# Designing a minibinder for a Polaribacter glyoxalase

A lone phenylalanine lies among arginines, lysines and threonines on a mostly helical patch of this glyoxalase, from an unclassified Polaribacter. That patch is the site for a 66-residue minibinder with two main helices. Every structure and effect described here is a prediction, and none comes from a binding measurement.

Target sequence, possibly one domain of the protein: MDARKDLRPVLPTIEETDKCSVEEKFQNETLRQIIKLQHYLLIALFKTYAFTRKTDLQTTSEQRIKRFIESALSKDLAFKNRLIGVIIGQFTMEELEIYKENSSEFNKRILAILKKRLKDSLSELVPKASIL

Starting binder: DESSEDEDDRLFELAEEKARQIAAASGDPSAFDMSSLDSPANQAFWSLMRAFLAGDLDRFRRLLRQ

Co-folded model of the target and the binder:
Amino acid sequence: MDARKDLRPVLPTIEETDKCSVEEKFQNETLRQIIKLQHYLLIALFKTYAFTRKTDLQTTSEQRIKRFIESALSKDLAFKNRLIGVIIGQFTMEELEIYKENSSEFNKRILAILKKRLKDSLSELVPKASIL
Amino acid sequence: DESSEDEDDRLFELAEEKARQIAAASGDPSAFDMSSLDSPANQAFWSLMRAFLAGDLDRFRRLLRQ
């Protein structure tokens, strides 16, 4: 019995019929739930990534932060693979078997969801400065 | 007549090209991979990236000329 699924958020129902491909079904039932579960960790990991490279997101335009996110998750192999590992680490053994059948495609879907989630979360990446 | 997004893409590519040139000059083209903080190629890249992200284009251009 694997209780990992019990921690996952409930998401609005998307198409759950036999019409969905195996990849679409896995994305909608597993990947999106895990990525939402890990939301705050993913935010913290990107903030740490920026900090260790001595970048200051507080003074960076939103356009350039989004460009930075895109580049980090597309071109920094170590960081990209670390984030994929965070998602895979939440799989059941049954989910791992599904993933293994098409890991290249599933990695592409994971990264696409992660990029969008981070780009939609700029207010969490760059807290509003206090005016005192 | 370029958009500001096109200019940002160009500046980012200039930073990558500079890092690749330094890696090639050291005899190891793989020395640039964005993830390492220690190689001269990666240090040059991140210096340029900090200037780019800060919007300090004068510093960015100075770093490119080094």

Each step makes one or two substitutions in the reference, meaning the best design so far.

## The end of helix 2

Step 1. What does R50K do in the binder's second helix?

Result: Computed binding goes down. R50 hydrogen-bonds to the backbone of target R53 and rests against target K54 and T55. Lysine keeps the charge but is shorter and may miss that bond, though the variant has no reliable pose to confirm this.

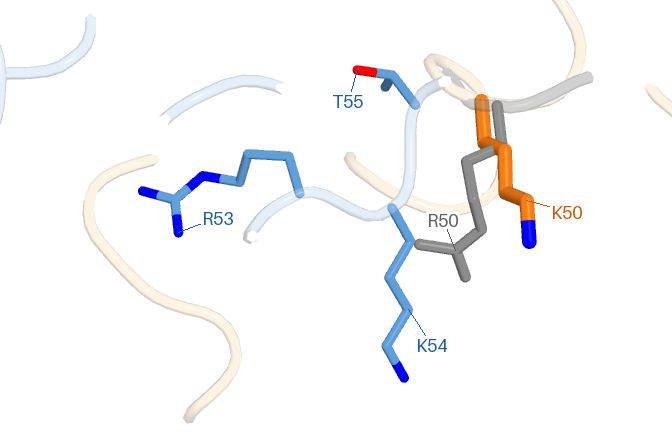
R50K near target R53, K54 and T55, with the old side chain in gray, the new one in orange and target residues in blue. Here and below, any dashes link polar atoms that lie close in one sampled model; the text follows the consensus of the predictions, so the two can differ.

Step 2. How do L53F and A54K fare together in helix 2?

Result: The pair is predicted to bind far worse. Binder L53 nestles among target T55, T60, R64 and F68, while A54 only grazes target T59. Both replacements are larger, so crowding is plausible, but the pose becomes uncertain and neither can be singled out.

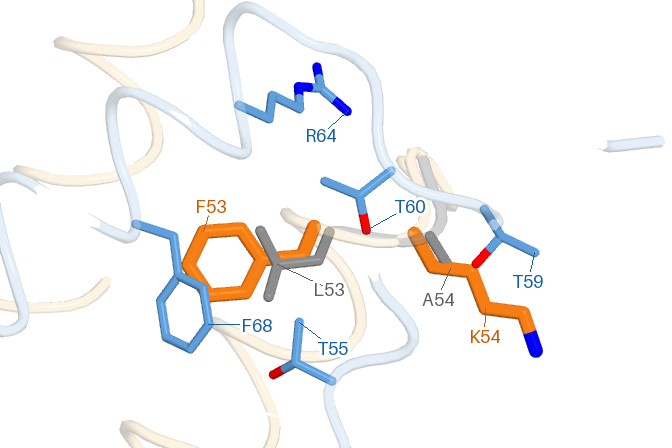
L53F and A54K with target T55, T59, T60, R64 and F68.

Step 3. What about A54P alone?

Result: It underperforms in silico. Alanine has little contact to lose, but proline lacks a backbone NH and may distort the end of the helix. The model cannot place this variant with confidence.

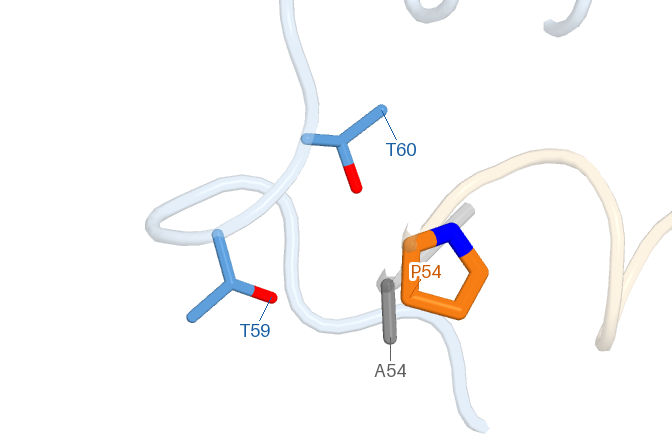
A54P beside target T59 and T60.

## Around target Q63 and R64

Step 4. What happens with E5Q in helix 1 and F52Y in helix 2?

Result: Computed binding is about the same. Y52, like phenylalanine, lies against target R64 and hydrogen-bonds to it through the backbone, so the extra hydroxyl seems tolerated. Q5 only brushes target Q63, where E5 packs. Neither substitution is kept.

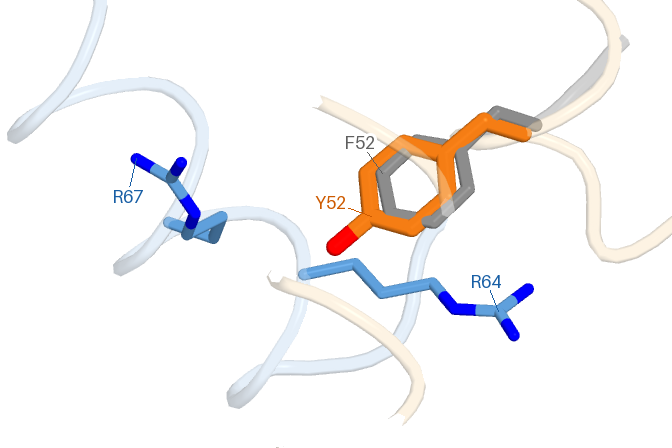
F52Y with target R64 and R67.

Step 5. How does L11A in helix 1 compare?

Result: It is a poorer predicted binder. L11 scarcely reaches target R64, so direct contacts explain little, and the variant's pose is unreliable. The leucine may instead support the binder's own fold.

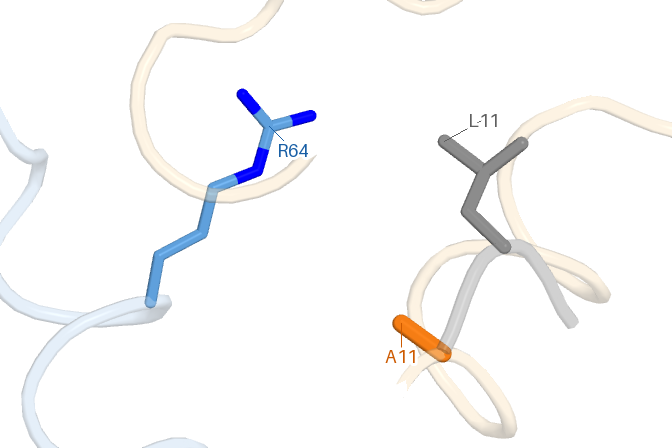
L11A near target R64.

Step 6. What does F52S do?

Result: Computed binding drops sharply, and no dependable pose remains. Serine could still offer a backbone hydrogen bond to target R64, but it lacks the broad face that phenylalanine and tyrosine lay against that arginine. The ring is the likely loss.

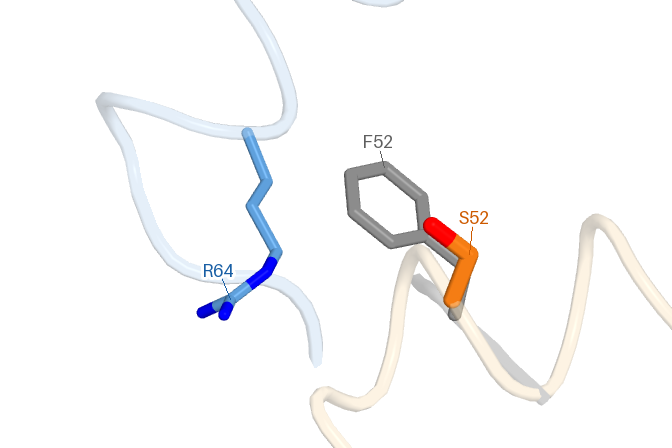
F52S beside target R64.

## Helix 2 and target R53 to F68

Step 7. What is the effect of W46D in helix 2?

Result: The design is predicted to bind far worse. W46 packs against target Y49, R53 and F68. Aspartate is small and charged and probably cannot cover this partly aromatic surface, although the new complex is too uncertain to inspect.

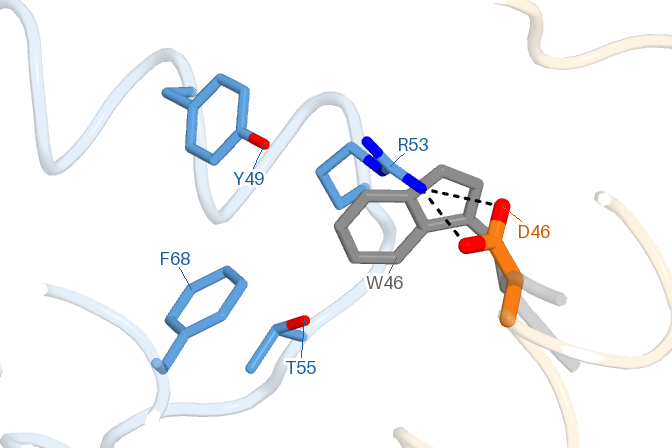
W46D among target Y49, R53, T55 and F68.

Step 8. What about G55K, in the loop after helix 2?

Result: Computed binding falls. Glycine hardly meets target R64, and lysine gains packing on target S61. That gain may be outweighed by losing glycine's backbone freedom at the turn.

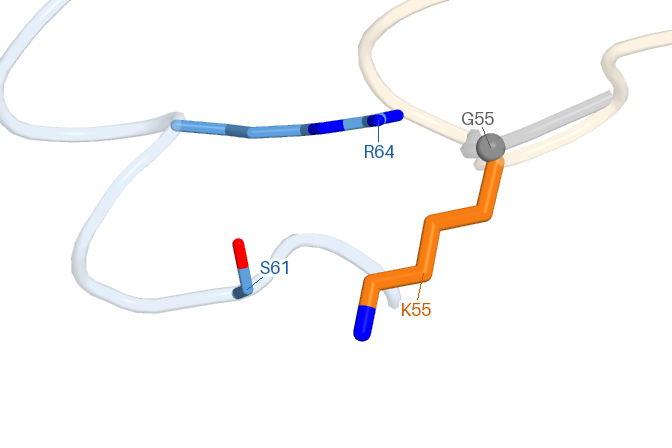
G55K near target S61 and R64.

Step 9. What does reversing a charge with R50E do?

Result: It outperforms the reference in silico and replaces it. E50 gives up arginine's contacts to pack against target R53 and form a salt bridge with it. Removing a positive charge beside target R53 and K54 plausibly helps.

The pose also shifts. Binder D9 gains a hydrogen bond to target Q63, N42 gains one to the backbone of target K75, and F45 meets target S71. Binder F12, M34 and W46 lose their packing on target S71, D76 and Y49, respectively.

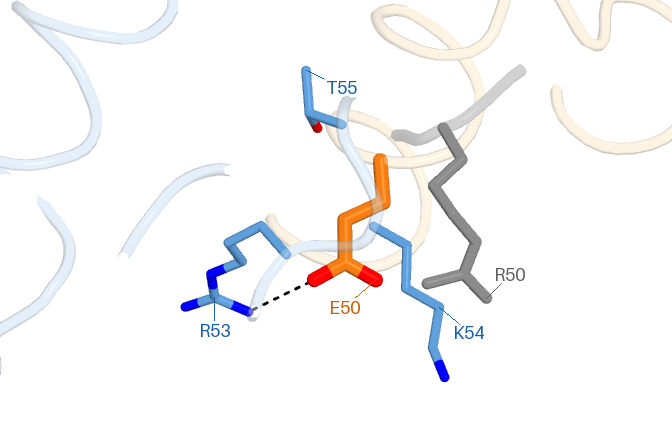
R50E with target R53, K54 and T55.

## The connecting loop and the face near target K75

Step 10. How does D33S fare in the loop between the helices?

Result: Computed binding holds level, and the reference stays. Neither residue makes a lasting contact with the target. Binder M49 loses its packing on target R67 and F68 at no evident cost.

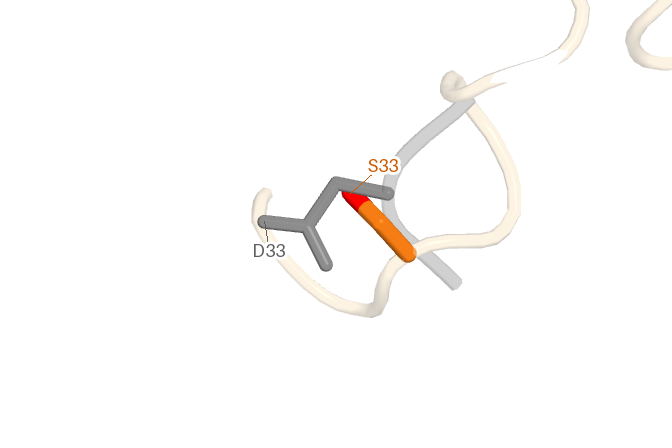
D33S, with no target residue close enough to draw.

Step 11. What does F12L do in helix 1?

Result: It is predicted to bind about as well, and is not kept. Leucine packs on target R67 as phenylalanine does, so the ring seems optional in this pose. Binder E16 gains packing on target K75, while hydrogen bonds from E5 and D9 to target Q63, and from N42 to target K75, disappear.

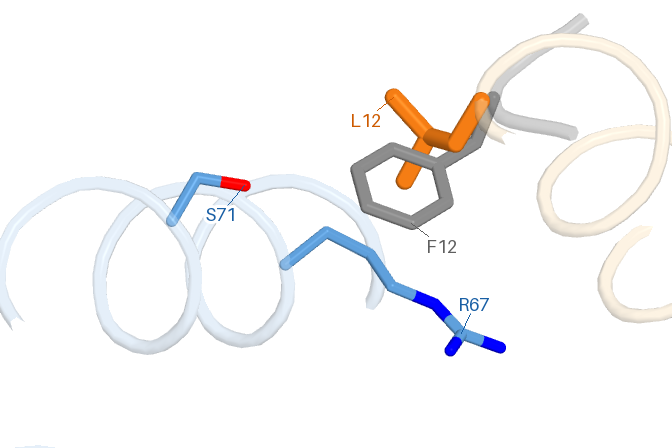
F12L with target R67 and S71.

Step 12. What about N42S in helix 2?

Result: It performs on a par with the reference in silico and is set aside. Serine loses asparagine's hydrogen bond to the backbone of target K75, which suggests that bond is dispensable. Binder D9 also lets go of target Q63, and M49 of target R67 and F68.

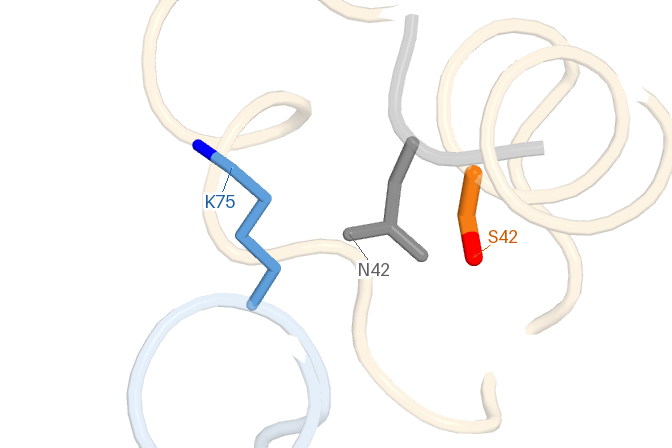
N42S near target K75.

Step 13. What happens when D33S is paired with another loop substitution, S39G?

Result: Computed binding goes up, and both enter the reference. Neither position touches the target steadily, before or after, yet the pose shifts. Binder S4 and D8 take over hydrogen bonding to target Q63 from E5 and D9, and N42 releases target K75.

Since D33S alone changes little, glycine may be letting the loop settle differently. S39G is not tested alone, however, so the gain could need both.

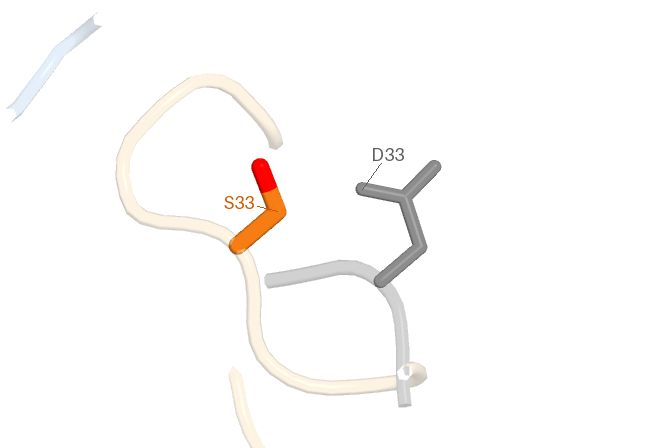
D33S, with the old binder laid onto the new pose and no target residue close enough to draw.

## Target Q63 and the R53 loop

Step 14. How does E5L in helix 1 fare?

Result: It is a poorer predicted binder. E5 packs against target Q63, whereas leucine makes only glancing contact, and neighbouring S4 loses a hydrogen bond to the same glutamine. A hydrophobic side chain seems ill suited to this polar spot.

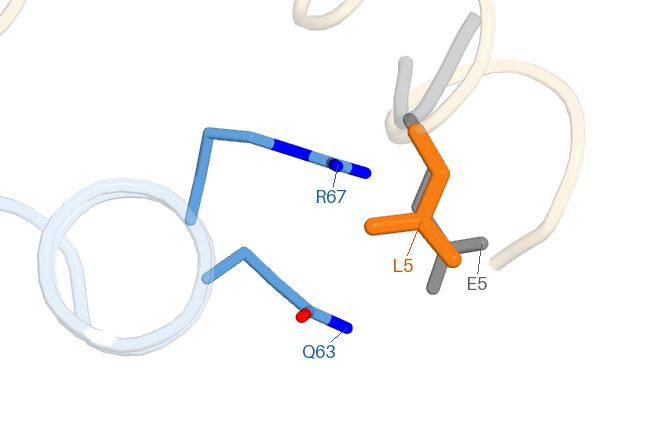
E5L near target Q63 and R67.

Step 15. What does removing a charge with E50Q do?

Result: The variant is predicted to bind better and becomes the reference. In the current pose, E50 has no salt bridge and merely skims target K54 and T55. Glutamine packs on target K54 and hydrogen-bonds to the backbone of target R53.

Its amide can donate a hydrogen bond, which glutamate normally cannot. It thus appears to recover the original arginine's bond without bringing back the positive charge.

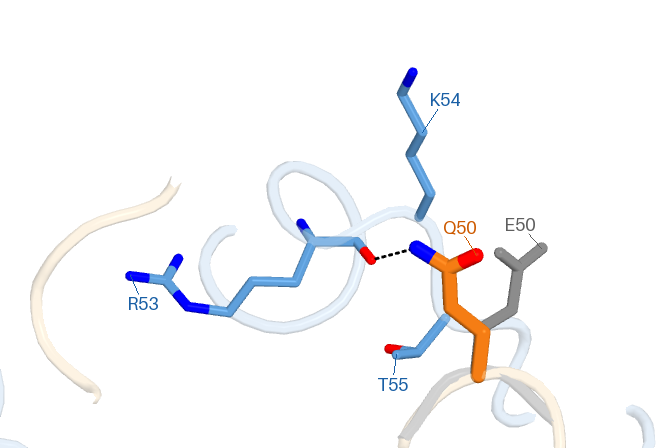
E50Q with target R53, K54 and T55.

Step 16. How do Q50T and G55D work together?

Result: They underperform in silico. The shorter threonine loses the bond to target R53 and only brushes that residue, K54 and T55. Binder D55 gains a salt bridge with target R64, but again replaces the glycine at the turn. Either substitution could be responsible.

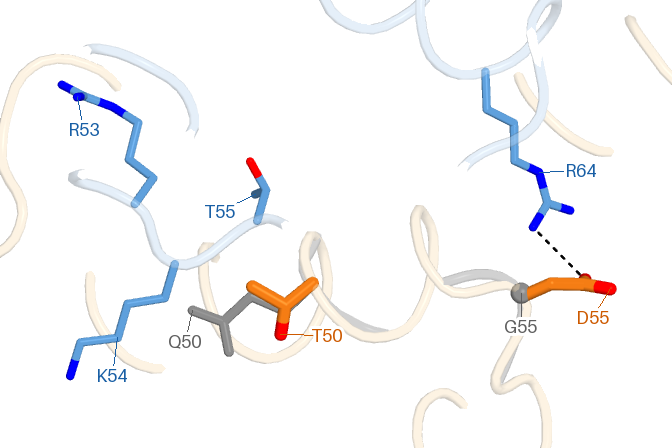
Q50T and G55D with target R53, K54, T55 and R64.

## Packing around target R64, R53 and F68

Step 17. What follows from combining E5Q with F52Q?

Result: Computed binding goes down. Q52 keeps the backbone hydrogen bond to target R64 but loses the packing. Q5 leaves target Q63 and grazes target R67, while S4 and D8 lose hydrogen bonds to that glutamine. E5Q is tolerated alongside F52Y, which points to the missing ring without isolating it.

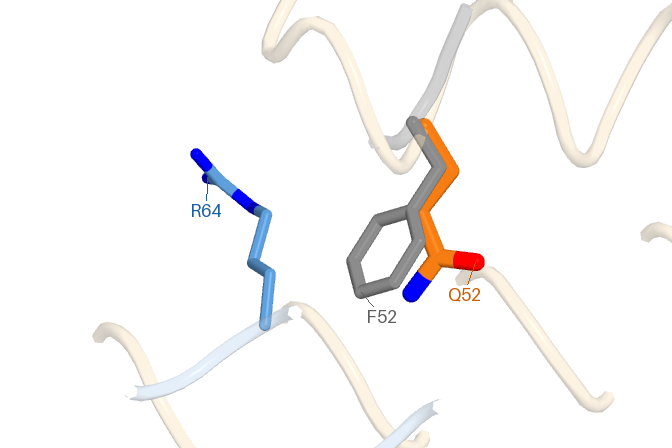
F52Q beside target R64.

Step 18. What does L37S do in the connecting loop?

Result: It is a far poorer predicted binder. L37 packs on target R53, whereas serine scarcely reaches target L77, and the pose moves. Binder F45 and W46 gain packing around target S71, but F12 loses it, and S4 and D8 lose bonds to target Q63. The leucine seems to help hold the binder in position.

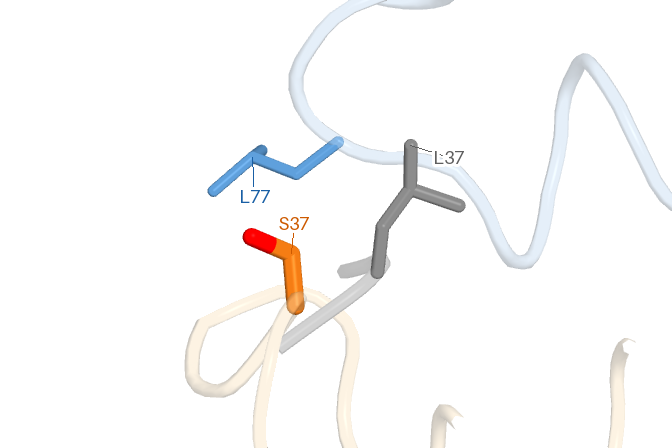
L37S near target L77, with the old binder laid onto the new pose.

Step 19. How does L53F fare by itself?

Result: Computed binding falls steeply. Phenylalanine still touches target T55, T60 and F68, but loses leucine's packing on target R64 and its backbone hydrogen bond to target T60. Binder W46 also parts from target Y49. The ring probably fits this hollow badly, which could be enough to explain step 2.

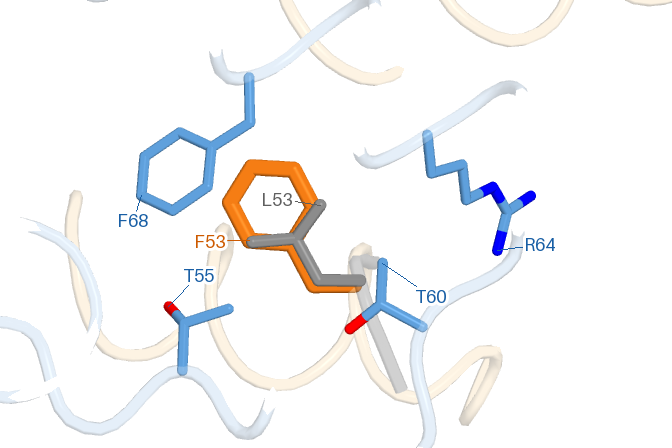
L53F among target T55, T60, R64 and F68.

## What this target wants

The best design comes from step 15 and differs from the start by D33S, S39G and R50Q. It is predicted to bind far better than the starting binder, with a confidently modelled interface.

Final binder: DESSEDEDDRLFELAEEKARQIAAASGDPSAFSMSSLDGPANQAFWSLMQAFLAGDLDRFRRLLRQ

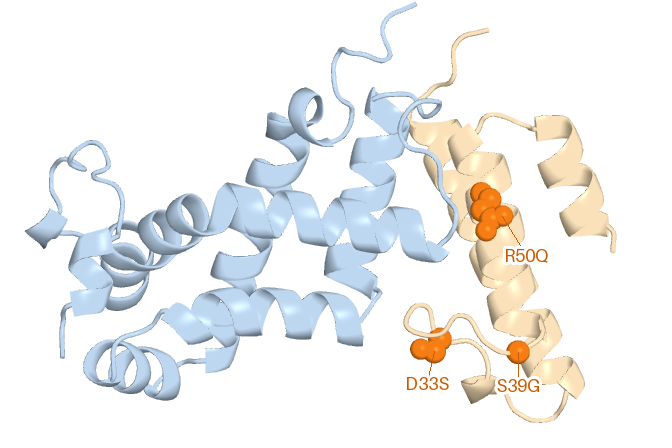
The whole final complex, with the target in pale blue, the binder in pale orange and the side chains that differ from the start as orange spheres.

The predictions favor a hydrophobic centre on the binder: W46 against target Y49, R53 and F68, leucine at 53, an aromatic ring at 52 over target R64, and L37 on target R53. At binder position 50, they favor glutamine, which is neutral and long enough to reach the backbone of target R53.

Around that centre, binder D8, D9 and E16 form salt bridges with target R64, R67 and K75, though these pairings are not tested directly. The predictions also favor keeping binder E5, L11, A54 and G55, along with the loop pair S33 and G39. Positions 12 and 42 appear more forgiving.

They argue against small polar residues at binder positions 37, 46 and 52, phenylalanine at 53, proline at 54, leucine at 5 and a positive charge at 50 or 55.